Researcher: A phenylalanine near the end of the chain stands out in this site, a largely helical surface of leucines mixed with charged residues. The target is a CopG family ribbon-helix-helix protein from Bacillota.

Its sequence is: MSTNDKKVRLKIRLTVEEKAKLEHDAALCGLTQSEYFRQICLGKRTRPKQPPEFWELLDALYEIHDKLERLTVYCPEMTEECSRLEQLVLFLQEVA

The starting design, a 63-residue minibinder with two helices, is: SPEENMAAFIPAAKRNLRLARRLSAMLDDGGVSVSEKKEMADLVRDLTLAMGQQHRRDQEAAQ

Folding the sequences together gives this model.
Amino acid sequence: MSTNDKKVRLKIRLTVEEKAKLEHDAALCGLTQSEYFRQICLGKRTRPKQPPEFWELLDALYEIHDKLERLTVYCPEMTEECSRLEQLVLFLQEVA
Amino acid sequence: SPEENMAAFIPAAKRNLRLARRLSAMLDDGGVSVSEKKEMADLVRDLTLAMGQQHRRDQEAAQ
Repeated sequence: MSTNDKKVRLKIRLTVEEKAKLEHDAALCGLTQSEYFRQICLGKRTRPKQPPEFWELLDALYEIHDKLERLTVYCPEMTEECSRLEQLVLFLQEVA
Repeated sequence: SPEENMAAFIPAAKRNLRLARRLSAMLDDGGVSVSEKKEMADLVRDLTLAMGQQHRRDQEAAQ
């Protein structure tokens, strides 16, 4: 049994526009409206789900970074490109 | 808005995947000529700019 399974009902009034935005944002995150609202109340960051192509890209960039890093041992002029690629991978992991 | 930025990002992600696969194929070939080094540098630059431009738009939308 989860320690946080107690919930109370809350009734709020929203404009038509506010309700539509709540529905849209929750759907983008793959959440119900209640789940989305609870995450906002807890200060959690909710973000749209990434498509499968994003995860394929991230995996490919991991492989490329590893290969480029090994190349820099023999080709040090590529070190800046390797560093830029590493920063790109870190950025994508943060926005995932 | 984050939703508008994500809608723009998905097509760029597909393009970036094609670029990333091309770069991996070049690295798999082994030796790297002067022209291949330039192409790799350009490819890394293009990927970085595409993601950096997406990040800047997200920041501007948040303000």

Modeller: All the structures and binding changes here are computed predictions, not measurements.

Researcher: What does S24→D do in the binder's first helix?

Modeller: It is favored by the calculation and becomes the running best. Serine hydrogen-bonds to the target's K67, whereas aspartate forms a salt bridge with that lysine and rests against target I64, as binder L27 now does too. The charge pairing or added packing may help in this setting.

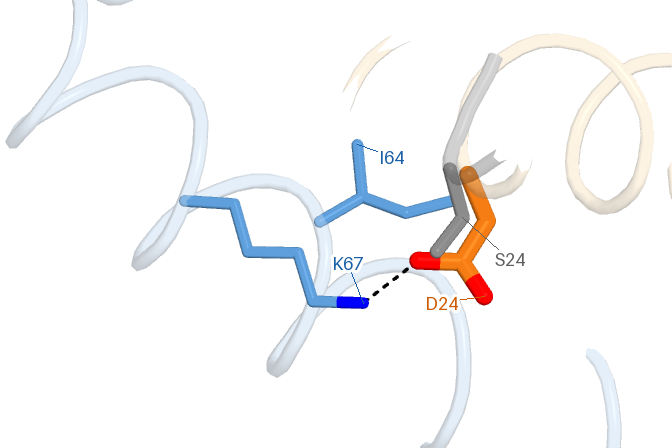
S24→D, with the old side chain in gray, the new one in orange, and target I64 and K67 in blue. Only one of the repeated predictions is pictured each time, with dashes for its possible hydrogen bonds; some don't hold up in repeat predictions, and the text doesn't count them.

Researcher: And E39→Q, in the second helix?

Modeller: That variant is predicted to bind more weakly, so E39 stays. Neither side chain keeps contact with the target, and although binder V32 gains contact with target L71, the contacts don't explain the decline.

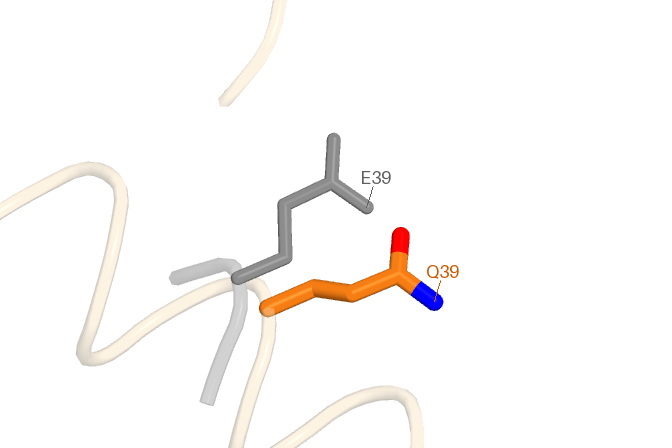
E39→Q, with no target residue near enough to draw.

Researcher: How does N16→F fare in the first helix?

Modeller: It is strongly disfavored by the calculation and is dropped. Asparagine lies against the target's L57; with phenylalanine, the binder cannot be placed reliably. The ring may be too bulky, even beside a leucine.

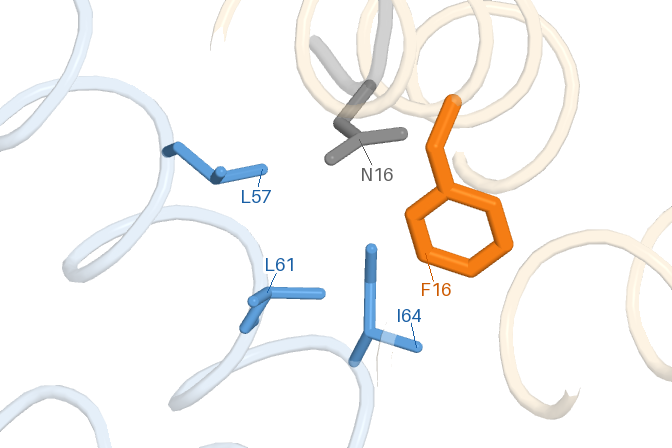
N16→F laid onto the earlier pose, with target L57, L61 and I64.

Researcher: What about M40→V, in the second helix?

Modeller: The change is predicted to be damaging, and M40 remains. Methionine grazes target L71 and M78, while valine sits against L68 and M78. The binder shifts, its I10 and A13 gaining contacts as N16, L17 and D24 lose some. The shorter, branched residue may seat it less well overall.

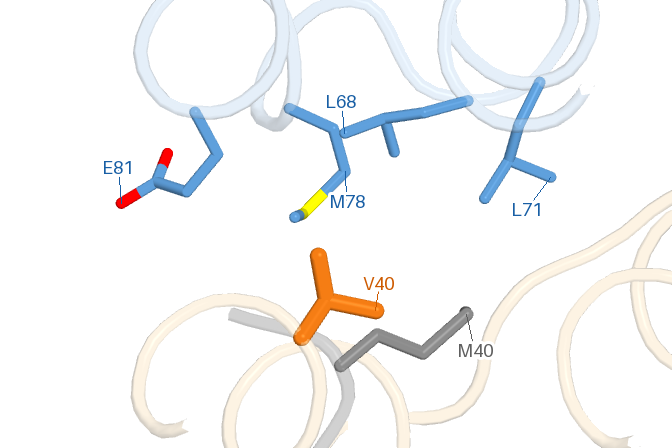
M40→V among target L68, L71, M78 and E81.

Researcher: Suppose A20→T and V44→M come together, one on each helix?

Modeller: Predicted binding is much weaker, and neither is kept. Binder A20 brushes target L57, L61 and I64, and binder V44 meets target E81. The variant has no dependable placement. Both residues grow, so crowding is plausible, but either could be responsible.

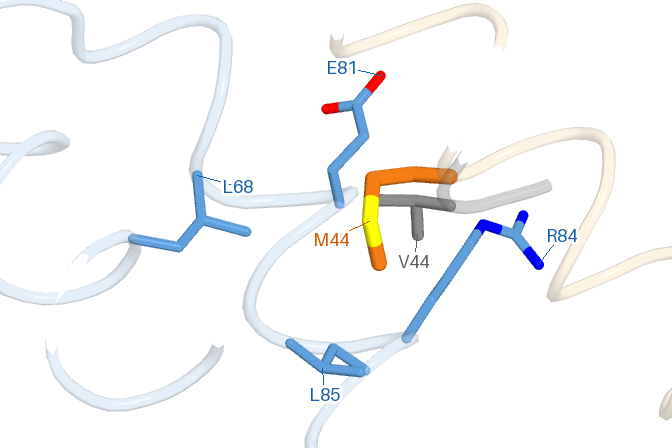
V44→M with target L68, E81, R84 and L85.

Researcher: What happens with H55→V, late in the second helix?

Modeller: It is predicted to be very damaging, so histidine stays. H55 leans on the target's F91, and with valine the bound arrangement becomes uncertain. Perhaps a short, branched side chain cannot replace that contact between rings.

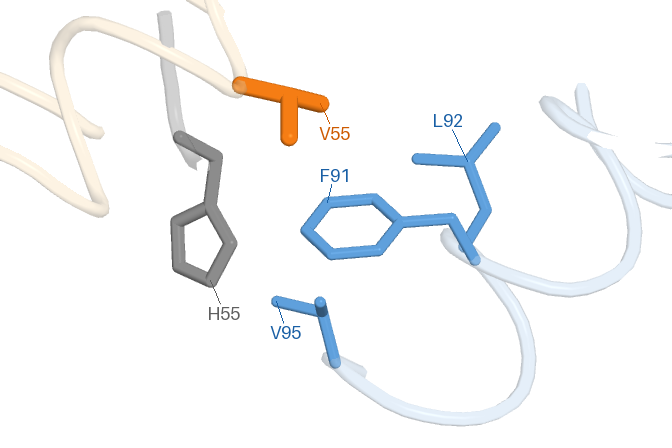
H55→V beside target F91, L92 and V95.

Researcher: And R21→H in the first helix, with M51→F in the second?

Modeller: The calculation strongly disfavors the pair, which is set aside. Binder R21 has no lasting target contact, while M51 nestles against target L88 and L92. No convincing complex emerges afterward. A rigid ring might fit worse than flexible methionine, though the two changes aren't separated.

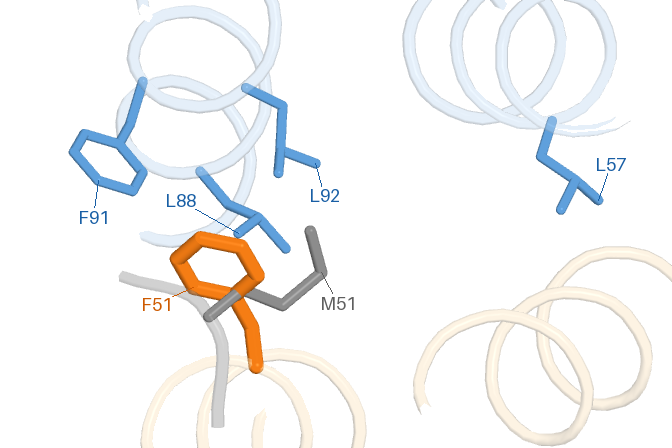
M51→F with target L57, L88, F91 and L92.

Researcher: How about M6→F, early in the first helix, with M40→I?

Modeller: This variant is expected to bind more weakly, so both methionines stay. Binder position 6 trades target P48 for a glancing contact with F54, and I40 meets target L68 and M78. The binder shifts, its D24 losing target I64 and its L27 losing I64 and L68. That shift recalls the valine variant, but F6 may share the blame.

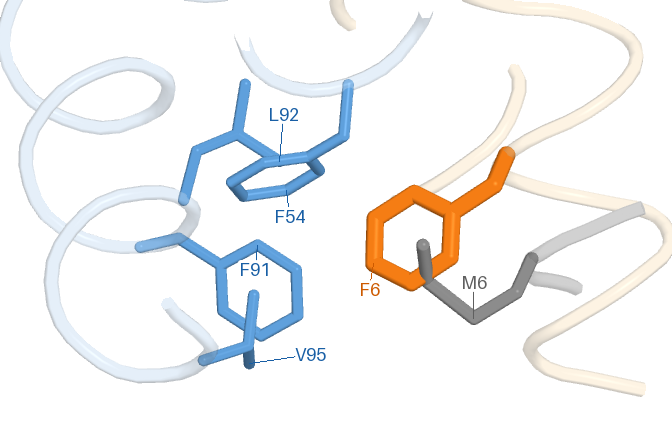
M6→F, the old binder laid onto the new pose, with target F54, F91, L92 and V95.

Researcher: What comes of I10→T in the first helix, plus S35→A in the second?

Modeller: Together they are predicted to be advantageous, and both join D24 in the running best. Isoleucine rests on target P51, whereas threonine just reaches E53. Neither serine nor alanine holds a target contact. Binder M40 and H55 gain target M78 and V95 respectively, while binder N16 and T48 lose contacts. Threonine may suit a polar neighbor, and alanine generally stabilizes helices, but neither can be credited alone.

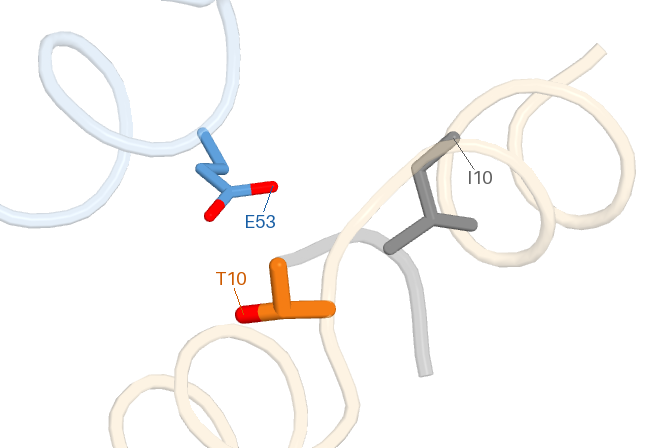
I10→T, the old binder laid onto the new pose, with target E53.

Researcher: What does N16→Y do?

Modeller: It is predicted to bind far more weakly and is discarded. Asparagine now only skims target L57, yet tyrosine leaves the binder without a reliable position. Phenylalanine behaves likewise, suggesting too little room for an aromatic ring.

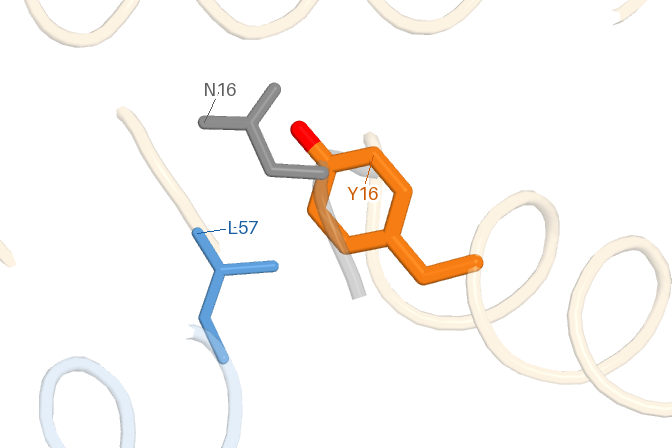
N16→Y laid onto the earlier pose, beside target L57.

Researcher: And A13→N, one helical turn earlier?

Modeller: The calculation disfavors it, so alanine remains. Asparagine turns a faint contact with target E53 into a fuller one. That alone doesn't explain the result, though asparagine's poorer tendency to form helices might.

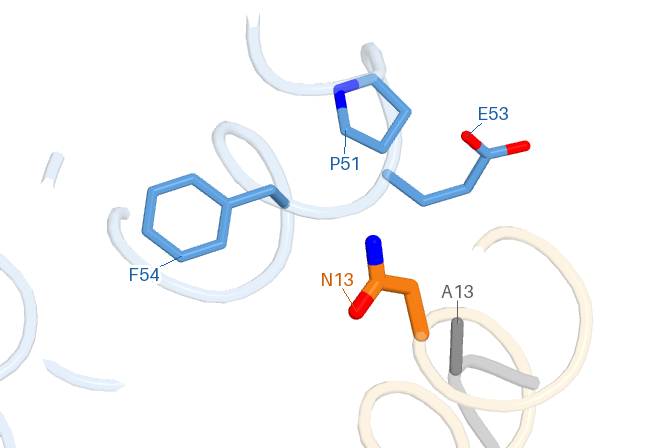
A13→N near target P51, E53 and F54.

Researcher: How does R45→I fare in the second helix?

Modeller: It is predicted to bind much more tightly and becomes the running best. Arginine has no stable target partner, while isoleucine fits against target E81, R84 and L85. It probably suits the leucine and the carbon stems of the charged residues, and it removes a positive charge near R84. The binder shifts, bringing its F9, T10 and N16 against target F54, P51 and L57 respectively. Binder K37 gives up its packing and its salt bridge to target E77.

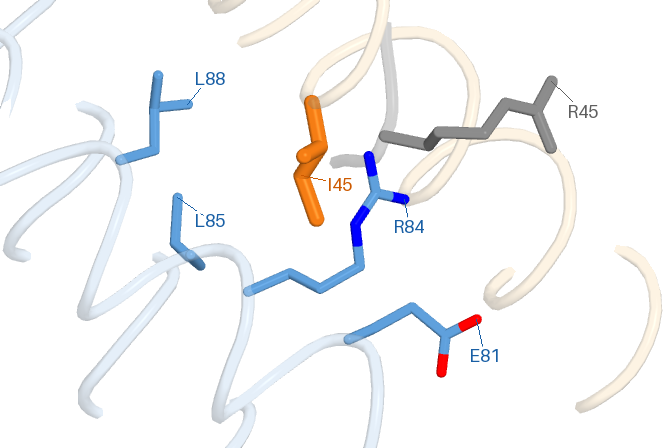
R45→I, the old binder laid onto the new pose, with target E81, R84, L85 and L88.

Researcher: What about K37→Y, on the same helix?

Modeller: It is predicted to be tolerated, without a clear gain, so lysine stays. K37 only grazes target M78, whereas tyrosine lies against L71 and M78. However, binder L27 loses target I64, and binder D28 loses packing with target K67, possibly offsetting the addition.

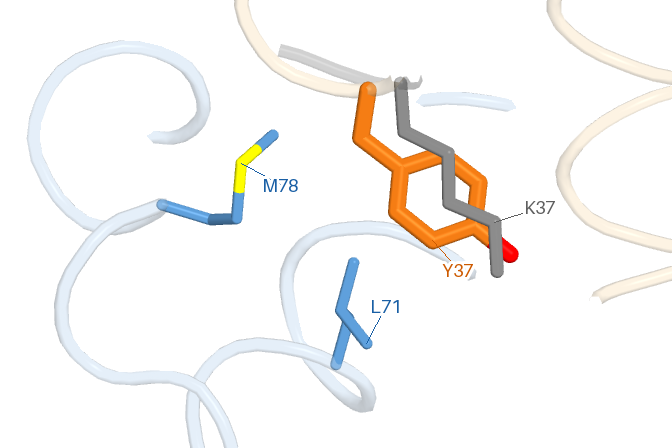
K37→Y beside target L71 and M78.

Researcher: And E3→A, near the start of the first helix?

Modeller: Predicted binding is about the same, and E3 is retained. Neither residue engages the target consistently, which may be why. Binder V34 loses contact with target E77 at no evident cost.

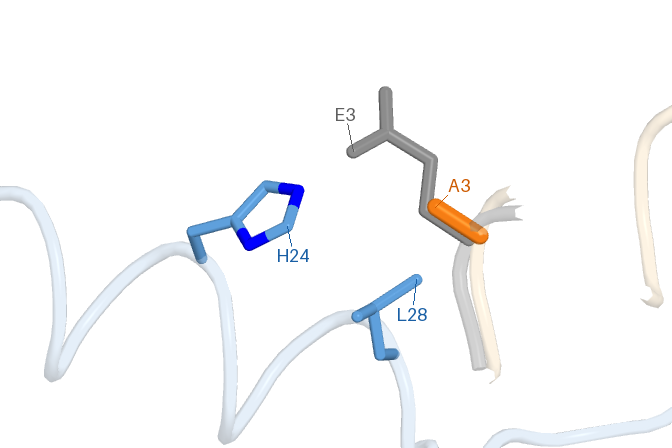
E3→A with target H24 and L28.

Researcher: What if D24→S restores the original serine?

Modeller: The calculation is essentially indifferent, and D24 stays. Aspartate's salt bridge to target K67 and contact with I64 give way to hydrogen bonds with K67, one involving backbone. Aspartate's earlier advantage therefore seems to depend on the surrounding design.

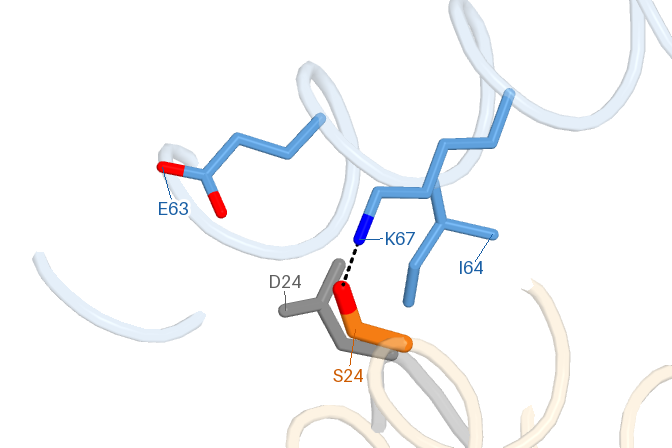
D24→S with target E63, I64 and K67.

Researcher: What does P2→F do at the tip of the first helix?

Modeller: It is predicted to be neutral and isn't carried forward. Proline makes no persistent target contact, while phenylalanine reaches target L28 and P48. These lie outside the main site, where extra packing apparently adds little.

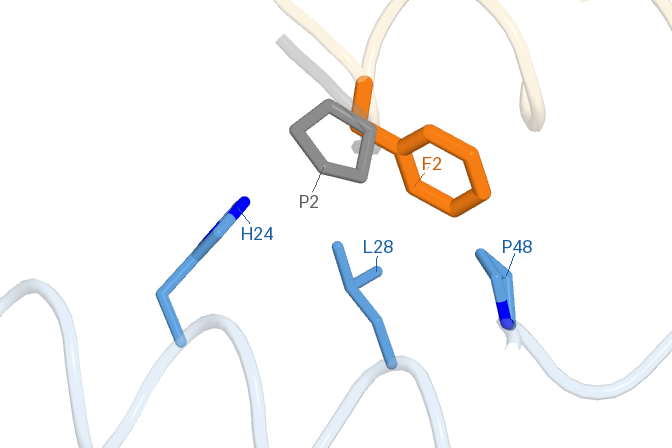
P2→F near target H24, L28 and P48.

Researcher: Which design is best overall?

Modeller: The one carrying I10→T, S24→D, S35→A and R45→I. It is predicted to bind much more tightly than the start, with a confidently modelled interface.

Its sequence is: SPEENMAAFTPAAKRNLRLARRLDAMLDDGGVSVAEKKEMADLVIDLTLAMGQQHRRDQEAAQ

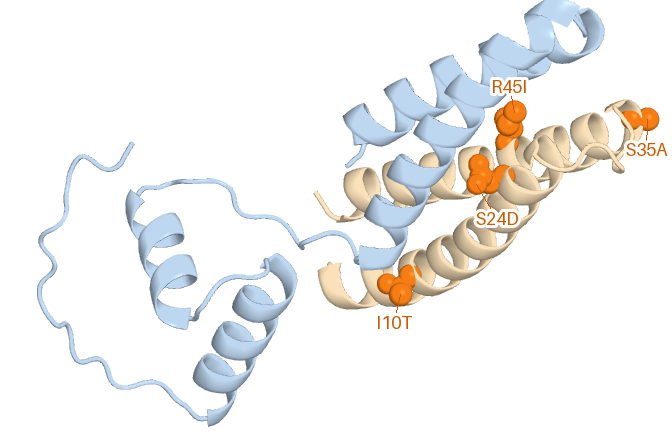
The whole final complex, with the target pale blue, the binder pale orange, and side chains that differ from the start as orange spheres.

Researcher: So what does this target want from a binder?

Modeller: The predictions favor nonpolar packing along both helices, flanked by complementary charges. The clearest preference is for isoleucine over arginine at binder position 45, against target E81, R84 and L85. In the final model, binder F9 and M51 cover target F54, binder L17 meets target L57, binder L23 and L27 cover target I64, and binder T48 and L49 share target L88, F91 and L92.

Around that core, binder R21 pairs with target E56, binder K38 with target E81, and binder D42 and D46 with target R84. Target K67 takes binder D28 and a polar partner at position 24, where aspartate and serine ultimately serve about equally.

The predictions argue against aromatic rings at binder position 16, asparagine at 13, glutamine at 39, and valine at 40 or 55. Larger residues at 20, 44 and 51, and isoleucine at 40, are suspect only as parts of paired changes. An added contact is not enough by itself, so each change is best judged by how both helices then sit on the target.